Mutations in an antibody Fv modelled against a tail fiber assembly protein

The target was a tail fiber assembly protein from Enterobacterales, possibly a single domain of the full protein.

Target sequence: MNKFYKGSFYPEALKDVYISAGSWPENGADVDDETMAIYTGVAPEGKTLGADKNGNPAWIDIPPLSAEQQIIQAEQKRTVLRSMADKEIVWRQDAFDAEIATAEETAALSEWKKYRVLLMRVDTSNPVWPTPPGEQAN

The binder was an antibody Fv, with this starting sequence: VH: EVQLVESGGGLVQPGGSLRLSCAASGFTISDSSMHWVRQAPGKGLEWVARINPKYGIIRYADSVKGRFTISADTSKNTAYLQMNSLRAEDTAVYYCSRNLLGGFGQLDVWGQGTLVTVSS VL: DIQMTQSPSSLSASVGDRVTITCRASQDIIFLLAWYQQKPGKAPKLLIYSIDDLESGVPSRFSGSRSGTDFTLTISSLQPEDFATYYCQQSYSHPWTFGQGTKVEIK

The two are predicted to dock like this:
Amino acid sequence: MNKFYKGSFYPEALKDVYISAGSWPENGADVDDETMAIYTGVAPEGKTLGADKNGNPAWIDIPPLSAEQQIIQAEQKRTVLRSMADKEIVWRQDAFDAEIATAEETAALSEWKKYRVLLMRVDTSNPVWPTPPGEQAN
Amino acid sequence: EVQLVESGGGLVQPGGSLRLSCAASGFTISDSSMHWVRQAPGKGLEWVARINPKYGIIRYADSVKGRFTISADTSKNTAYLQMNSLRAEDTAVYYCSRNLLGGFGQLDVWGQGTLVTVSS
Amino acid sequence: DIQMTQSPSSLSASVGDRVTITCRASQDIIFLLAWYQQKPGKAPKLLIYSIDDLESGVPSRFSGSRSGTDFTLTISSLQPEDFATYYCQQSYSHPWTFGQGTKVEIK
């Protein structure tokens, strides 16, 4: 019988190795090879490996992101959106400065610049994202 | 501190010539479009000429085309207005001004102006 | 050429008054409009660009707006230092042009 203890499997085939290291979990749940194969395989959508109330393997809901992880994710999103905005701005500003921009290009340039300012003001601990200019609809 | 200083104004007879200078400090004129704007005594502002050194773009008002030449020397950080075939109606205070590239055509810095008087 | 027509040519007002100056473009200039203030014997000073963007250091009593090709400069509560001549300017098409100016005088 394999062991499952504190979120980890300890295969019986390696028992002597764990015993030699003093890490075989005598208080772990006994699990057969079929059960261990299920829970070391691909998790169902939205689930991860955890333990039930009796210490047996179970699929549990993926925990929500921590506040710190949410800030990191928001910072990454802002970086991607900023890079997109910079791309839309740079060539339109070059066209305007060179006096070859169309009226439409000049108007879009102004909208993208305003979007970029709003984007840089987003509070990454509680993000409310500005809408990109309408030229990107679809 | 960003600053523009005009020089070269004075009294000249009709048909004469003057060269105005606009010395820039606190920024590089190649990052800008440089402009001359004039104001006749008791009158409003009249745009005269612009130069964009980065793109080599030069523009003039119709009233001065063929008589005035705008230029820039980026090594001296100075713009110039060569005024030839001067007329009485060219009498004005001449301001230089800048429009930063990356903006939308606003003239955000102005010099103190230099007076040009064309009179017999 | 794009003609910029200001109205009124002059006005008299008291300290504390709300003052409105209008500038009409002879054709569409999108948002490429600026406002300048000029006091006697001084160079013009940029107040507002792109219709309603306030230049750094300009008091918040100044504002700009647009309705079609009509552009408006508003001073919400006139101060003694605001008695000056005001110019609009378009940067949409060559030649760049100014309005003829509006003189704001003490009543």
């Amino acid at each position: 019988m394999n062991k499952f203890y504190k979120g980890s499997f300890y295969p019986e085939a390696l028992k002597d190795v764990y015993i030699s290291a003093g890490s075989w979990p005598e208080n772990g749940a006994d699990v057969d090879d079929e059960t261990m194969a299920i829970y070391t395989g691909v998790a169902p959508e939205g689930k991860t490996l955890g333990a039930d109330k009796n210490g047996n393997p179970a699929w549990i809901d993926i925990p929500p992101l921590s506040a710190e992880q949410q800030i990191i994710q928001a910072e990454q999103k802002r970086t991607v959106l900023r890079s997109m905005a910079d791309k839309e701005i740079v060539w339109r500003q070059d066209a305007f400065d060179a006096e070859i921009a169309t009226a439409e290009e000049t108007a879009a340039l102004s909208e993208w610049k305003k979007y970029r300012v709003l984007l840089m003001r987003v509070d990454t601990s509680n993000p409310v994202w500005p809408t990109p200019p309408g030229e990107q609809a679809n | 501190e960003v600053q523009l200083v005009e020089s070269g104004g004075g009294l000249v007879q009709p048909g004469g010539s003057l060269r105005l200078s606009c010395a820039a400090s606190g920024f590089t004129i190649s990052d800008s479009s440089m402009h001359w704007v004039r104001q006749a005594p008791g009158k409003g502002l009249e745009w005269v000429a612009r130069i964009n050194p980065k793109y080599g773009i030069i523009r003039y008002a119709d009233s001065v085309k063929g008589r005035f030449t705008i230029s820039a020397d980026t090594s001296k950080n100075t713009a110039y207005l060569q005024m030839n075939s001067l007329r009485a109606e060219d009498t004005a205070v001449y301001y230089c001004s800048r429009n930063l590239l990356g903006g939308f055509g606003q003239l955000d810095v102005w010099g103190q102006g230099t007076l040009v008087t064309v009179s017999s | 050429d794009i003609q910029m027509t200001q109205s009124p040519s002059s006005l008299s007002a008291s300290v504390g008054d709300r003052v409105t100056i209008t500038c009409r473009a002879s054709q569409d200039i999108i948002f490429l409009l600026a406002w300048y203030q000029q006091k006697p014997g001084k160079a013009p000073k940029l107040l507002i660009y792109s219709i309603d963007d306030l230049e750094s250091g300009v008091p918040s009593r100044f504002s700009g707006s647009r309705s079609g090709t009509d552009f408006t400069l508003t001073i919400s509560s006139l101060q003694p230092e605001d008695f000056a001549t005001y110019y609009c300017q378009q940067s949409y098409s060559h030649p760049w042009t100014f309005g003829q100016g509006t003189k704001v005088e003490i009543k």

The site was largely helical. It comprised Gln93, Asp94, Phe96, Asp97 and Ala98, the loop residue Glu99, and a further helical stretch bearing Ala103, Thr106, Ala107, Leu109, Ser110, Lys113 and Lys114. Target residues carry no prefix here, while H: and L: mark the binder's heavy and light chains, each numbered sequentially and not by an antibody scheme. All structures and binding effects were predicted by computation, and none was measured in a laboratory. Each step mutated the best design so far, called the incumbent, and was compared with it.

Step 1 introduced H:I57V+H:G102Y, and computed binding went down. In CDR-H2, H:Ile57 had rested against Ala98 and Glu99, whereas the shorter valine reached only Glu99. In CDR-H3, the tyrosine kept the backbone hydrogen bonds that H:Gly102 had made to Asp97 and Lys113 and added contact with Gln93. Either the reduced nonpolar contact or the replacement of a flexible glycine could have been responsible. The starting design remained the incumbent.

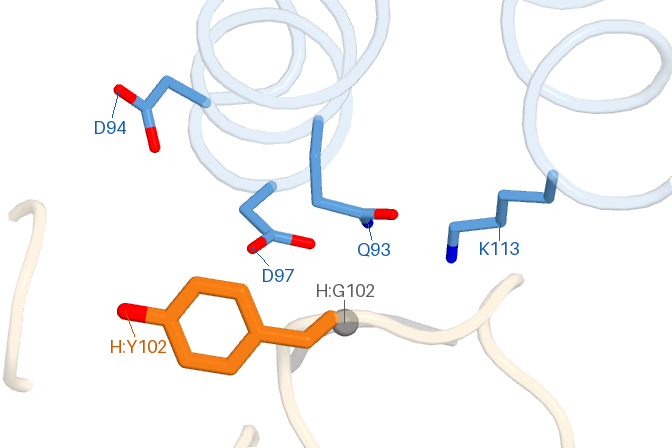
H:G102Y is shown with Gln93, Asp94, Asp97 and Lys113, the old side chain in gray, the new one in orange and the target's residues in blue. Each close-up shows one of several predicted models, with close polar atoms joined by dashes; only those that persist from model to model count as bonds in the text.

In step 2, the predicted effect of L:I30V+L:F31V was positive. In CDR-L1, L:Ile30 had touched only Thr106, but L:Val30 lay against Ala103, Thr106 and Ala107. L:Val31 kept the phenylalanine's contact with Ser110 and gave up the one with Thr106. Nearby, L:Leu32 gained contact with Thr106, and L:Asp52 formed a salt bridge with Lys114. The smaller side chains probably let the light chain settle closer to a helix face made of short residues. Both mutations were carried forward.

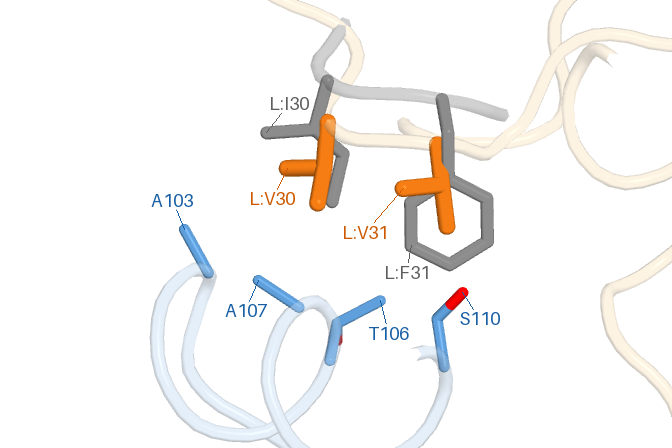
L:I30V+L:F31V is shown with Ala103, Thr106, Ala107 and Ser110.

Step 3 made the single mutation H:N99Y, and computed binding went up. H:Asn99, in CDR-H3, had made no consistent contact with the target. The tyrosine lay against Phe96 and Asp97 and hydrogen-bonded to Asp97, while L:His94 gained a hydrogen bond to Glu99. A long aromatic side chain tipped with a hydroxyl appeared well suited to a spot where a phenyl ring adjoins a carboxylate. This variant became the incumbent.

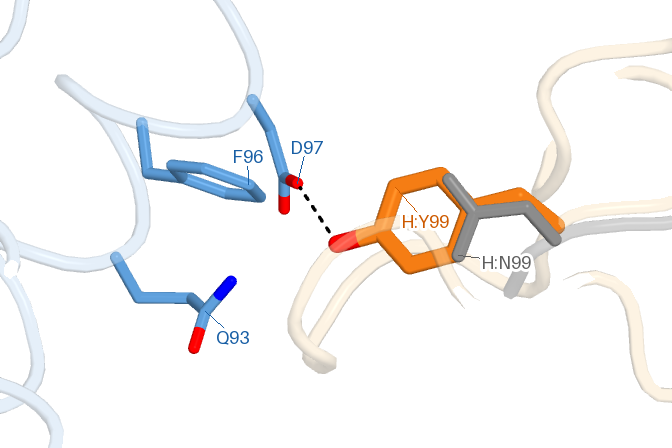
H:N99Y is shown with Gln93, Phe96 and Asp97.

H:L101M, in step 4, left computed binding about the same. Methionine touched Asp97 as leucine had, suggesting that either flexible nonpolar side chain could fill this CDR-H3 position. The hydrogen bond from H:Asn52 to the Asp97 backbone disappeared without an evident net cost. The incumbent kept its leucine.

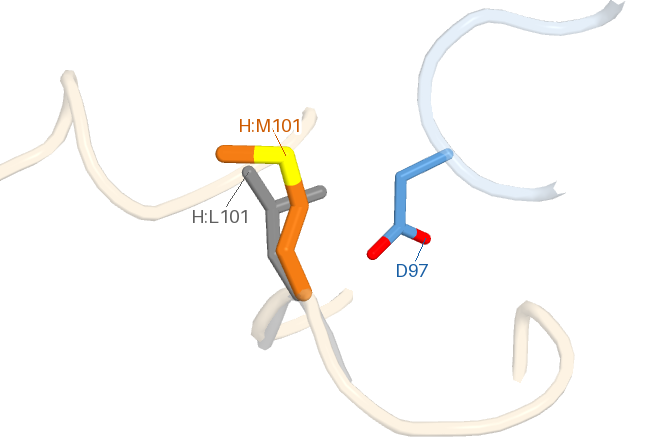
H:L101M is shown with Asp97.

Step 5 combined H:I57E+H:F104I, and the predicted effect was strongly negative. In the incumbent, H:Ile57 lay against Ala98 and Glu99, and H:Phe104 against Leu109, Ser110 and Lys113. The variant could not be placed reliably on the target, so its contacts were unknown. A glutamate beside Glu99 might have been repelled, and isoleucine might have covered less surface than the aromatic ring, but the two effects could not be separated. Neither mutation was kept.

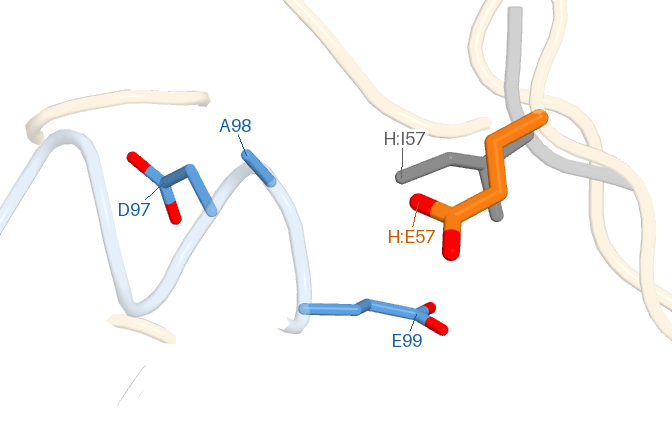
H:I57E is shown with Asp97, Ala98 and Glu99, the variant laid onto the incumbent's pose.

With H:G103D+H:F104L in step 6, computed binding went down. The aspartate preserved the backbone hydrogen bond from H:Gly103 to Gln93. The leucine retained the phenylalanine's contacts with Leu109, Ser110 and Lys113 and also reached Phe96. However, H:Tyr99 lost its hold on both Phe96 and Asp97, including its hydrogen bond, which suggested a shift within CDR-H3. The pair was discarded.

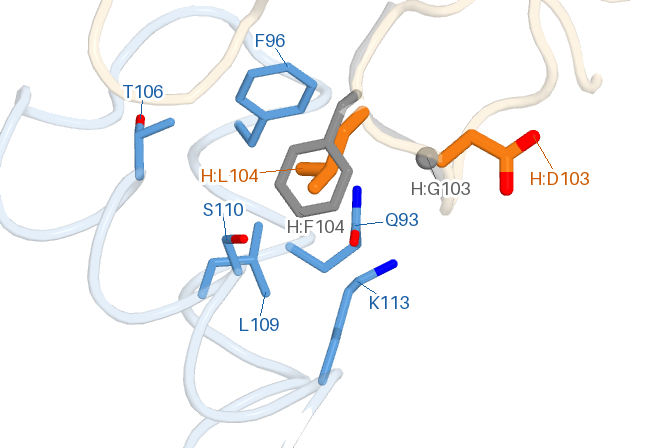
H:G103D+H:F104L is shown with Gln93, Phe96, Thr106, Leu109, Ser110 and Lys113.

Step 7 restored the original residue through L:V31F, with a negative predicted effect. The ring touched Thr106 as well as Ser110, but L:Val30 lost Ala103 and Thr106, and H:Tyr99 lost Phe96. The bulkier residue seemed to gain its own contact by holding other parts of the binder away. This supported a role for L:Val31 in the gain at step 2, and the valine stayed.

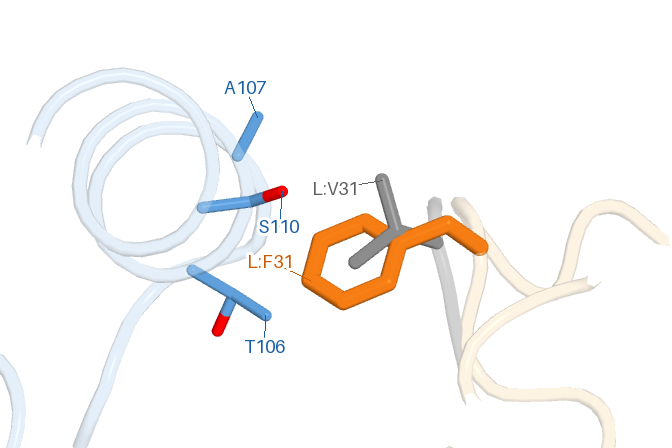
L:V31F is shown with Thr106, Ala107 and Ser110.

In step 8, L:V30L+L:L32R sent computed binding down sharply. L:Leu30 still met Ala103 and Thr106 but missed Ala107, and L:Arg32 kept Phe96 but lost Thr106. These modest changes did not fully explain so large a drop. Placing a long, charged side chain in a mostly nonpolar contact may have been costly, although the arginine was not tested alone. The incumbent was unchanged.

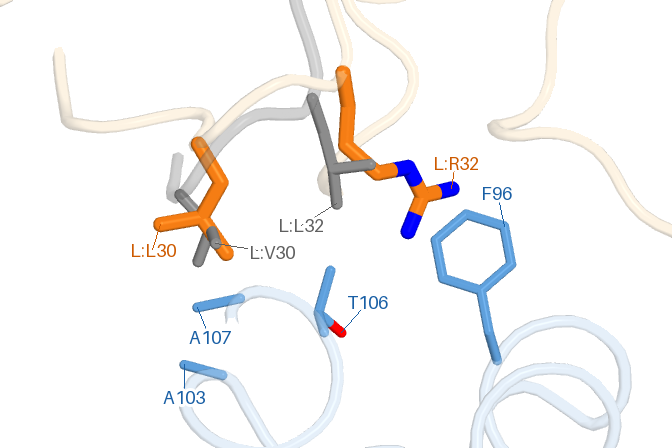
L:V30L+L:L32R is shown with Phe96, Ala103, Thr106 and Ala107.

The predicted effect of H:Y55R+H:L101P, in step 9, was negative. In CDR-H2, H:Tyr55 had covered Asp97 and Ala98, whereas arginine touched only Asp97 and formed no salt bridge despite its charge. Proline kept the leucine's contact with Asp97. The hydrogen bonds of H:Asn52 and L:His94 were lost, as was the contact of H:Tyr99 with Phe96. Removing the ring or stiffening CDR-H3 could each have loosened the interface, and neither change was retained.

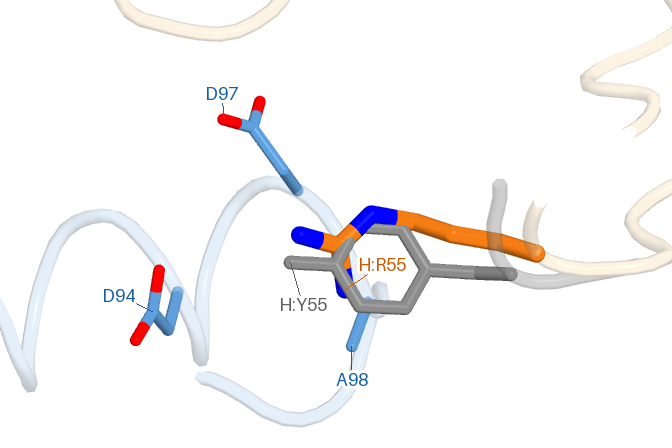
H:Y55R is shown with Asp94, Asp97 and Ala98.

Step 10 tested H:G103D alone, and computed binding went down. As in step 6, the backbone hydrogen bond to Gln93 survived while H:Tyr99 disengaged from Phe96 and Asp97. The aspartate was therefore sufficient for that disruption, perhaps because the loop needed glycine's flexibility or because an added negative charge was unwelcome near an acidic patch. Glycine was kept.

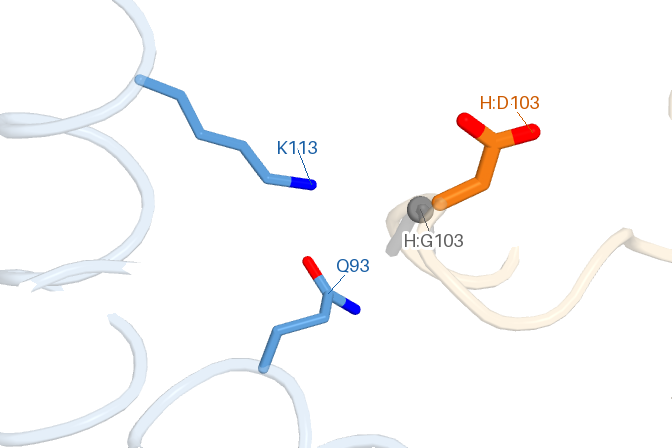
H:G103D is shown with Gln93 and Lys113.

For L:D53N in step 11, the predicted effect was roughly neutral. L:Asp53, in CDR-L2, had only grazed Lys114, and the asparagine made no lasting contact. The charge at this peripheral position appeared to contribute little, and the mutation was not adopted.

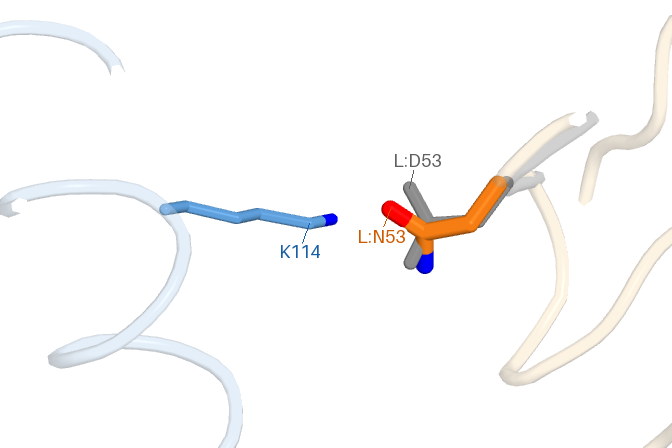
L:D53N is shown with Lys114.

Step 12 introduced H:R59Y, and computed binding hardly moved. The salt bridge from H:Arg59, in CDR-H2, to Glu99 gave way to a marginal tyrosine contact. That bridge may have been dispensable because H:Arg50 also paired with Glu99. The incumbent retained its arginine.

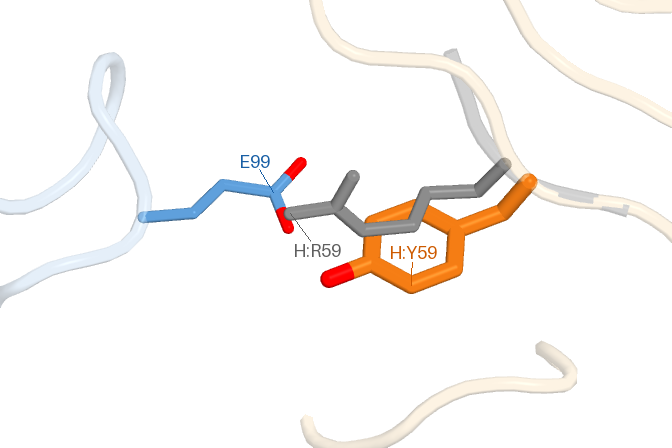
H:R59Y is shown with Glu99.

H:Y55T, in step 13, had a negative predicted effect. Threonine made no stable contact where tyrosine had covered Asp97 and Ala98, and H:Asn52 lost its hydrogen bond to the Asp97 backbone. Because that bond had also vanished harmlessly in step 4, the missing ring was the likelier cause, consistent with step 9. H:Tyr55 stayed.

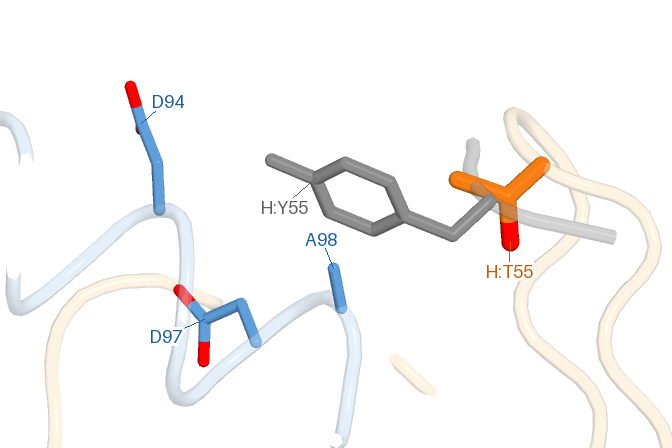
H:Y55T is shown with Asp94, Asp97 and Ala98.

In step 14, computed binding went down with H:G102R. The arginine kept the glycine's backbone hydrogen bonds to Asp97 and Lys113, touched Gln93, and formed salt bridges with Asp94 and Asp97, while the H:Asn52 hydrogen bond was lost. These mostly favorable contacts did not explain the result. Together with step 1, it hinted that a large side chain here carried a conformational cost. The mutation was dropped.

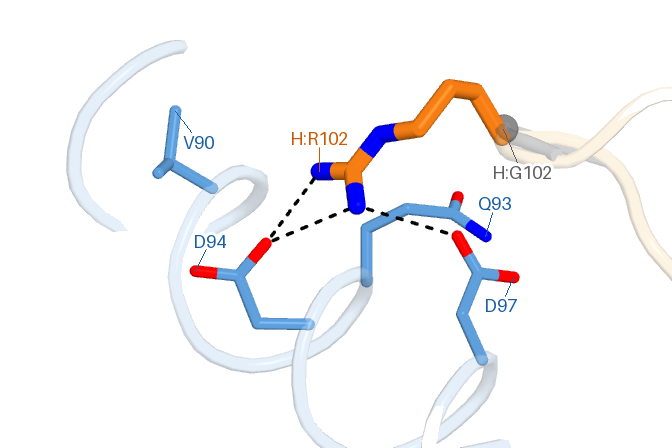
H:G102R is shown with Val90, Gln93, Asp94 and Asp97.

Step 15 paired H:L101P+H:F104P, and the predicted effect was strongly negative. No dependable binding geometry emerged, so the fate of the contacts made by H:Leu101 with Asp97 and by H:Phe104 with Leu109, Ser110 and Lys113 was unknown. Proline restricts the backbone and lacks an amide hydrogen, so placing it on both sides of the glycines may have distorted CDR-H3. The incumbent stood.

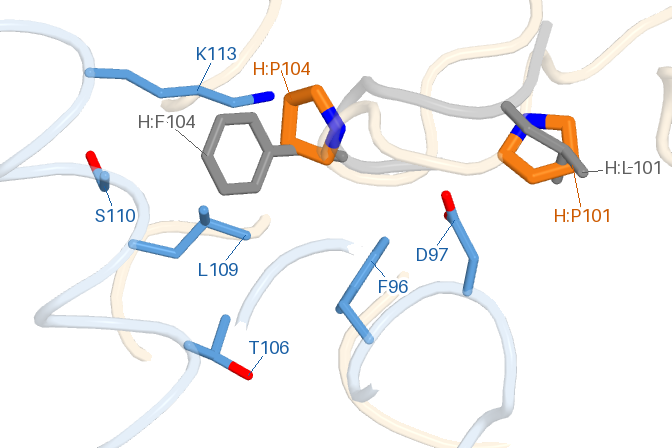
H:L101P+H:F104P is shown with Phe96, Asp97, Thr106, Leu109, Ser110 and Lys113, the variant laid onto the incumbent's pose.

The best design overall was that of step 3, carrying H:N99Y+L:I30V+L:F31V. Its computed binding was far better than that of the starting design, and its interface was predicted with moderate confidence.

Final sequence: VH: EVQLVESGGGLVQPGGSLRLSCAASGFTISDSSMHWVRQAPGKGLEWVARINPKYGIIRYADSVKGRFTISADTSKNTAYLQMNSLRAEDTAVYYCSRYLLGGFGQLDVWGQGTLVTVSS VL: DIQMTQSPSSLSASVGDRVTITCRASQDIVVLLAWYQQKPGKAPKLLIYSIDDLESGVPSRFSGSRSGTDFTLTISSLQPEDFATYYCQQSYSHPWTFGQGTKVEIK

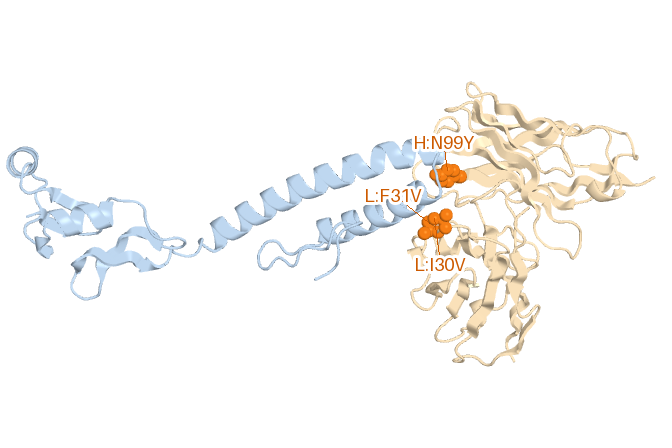
The whole final complex is shown with the target in pale blue, the binder in pale orange and the side chains that differ from the start as orange spheres.

Against this target, the predictions favored aromatic cover around Phe96, Asp97 and Ala98, supplied by H:Tyr99 and H:Tyr55. They favored glycine at H:102 and H:103, where the backbone bonded to Gln93, Asp97 and Lys113, and compact valines in CDR-L1 against the helix from Ala103 to Ser110, with the clearest evidence at L:31. The best design also kept nonpolar side chains at H:Ile57, H:Phe104 and L:Leu32, although these were changed only in pairs. Its salt bridges from H:Arg50 to Glu99 and from L:Asp52 to Lys114 were never tested by mutation, while H:59, H:101 and L:53 each tolerated a substitution. The predictions argued against bulk at L:31, loss of the ring at H:55, and large or charged replacements for the CDR-H3 glycines, even when these added contacts. Less certainly, they disfavored an acid at H:57, arginine at L:32 and prolines in CDR-H3.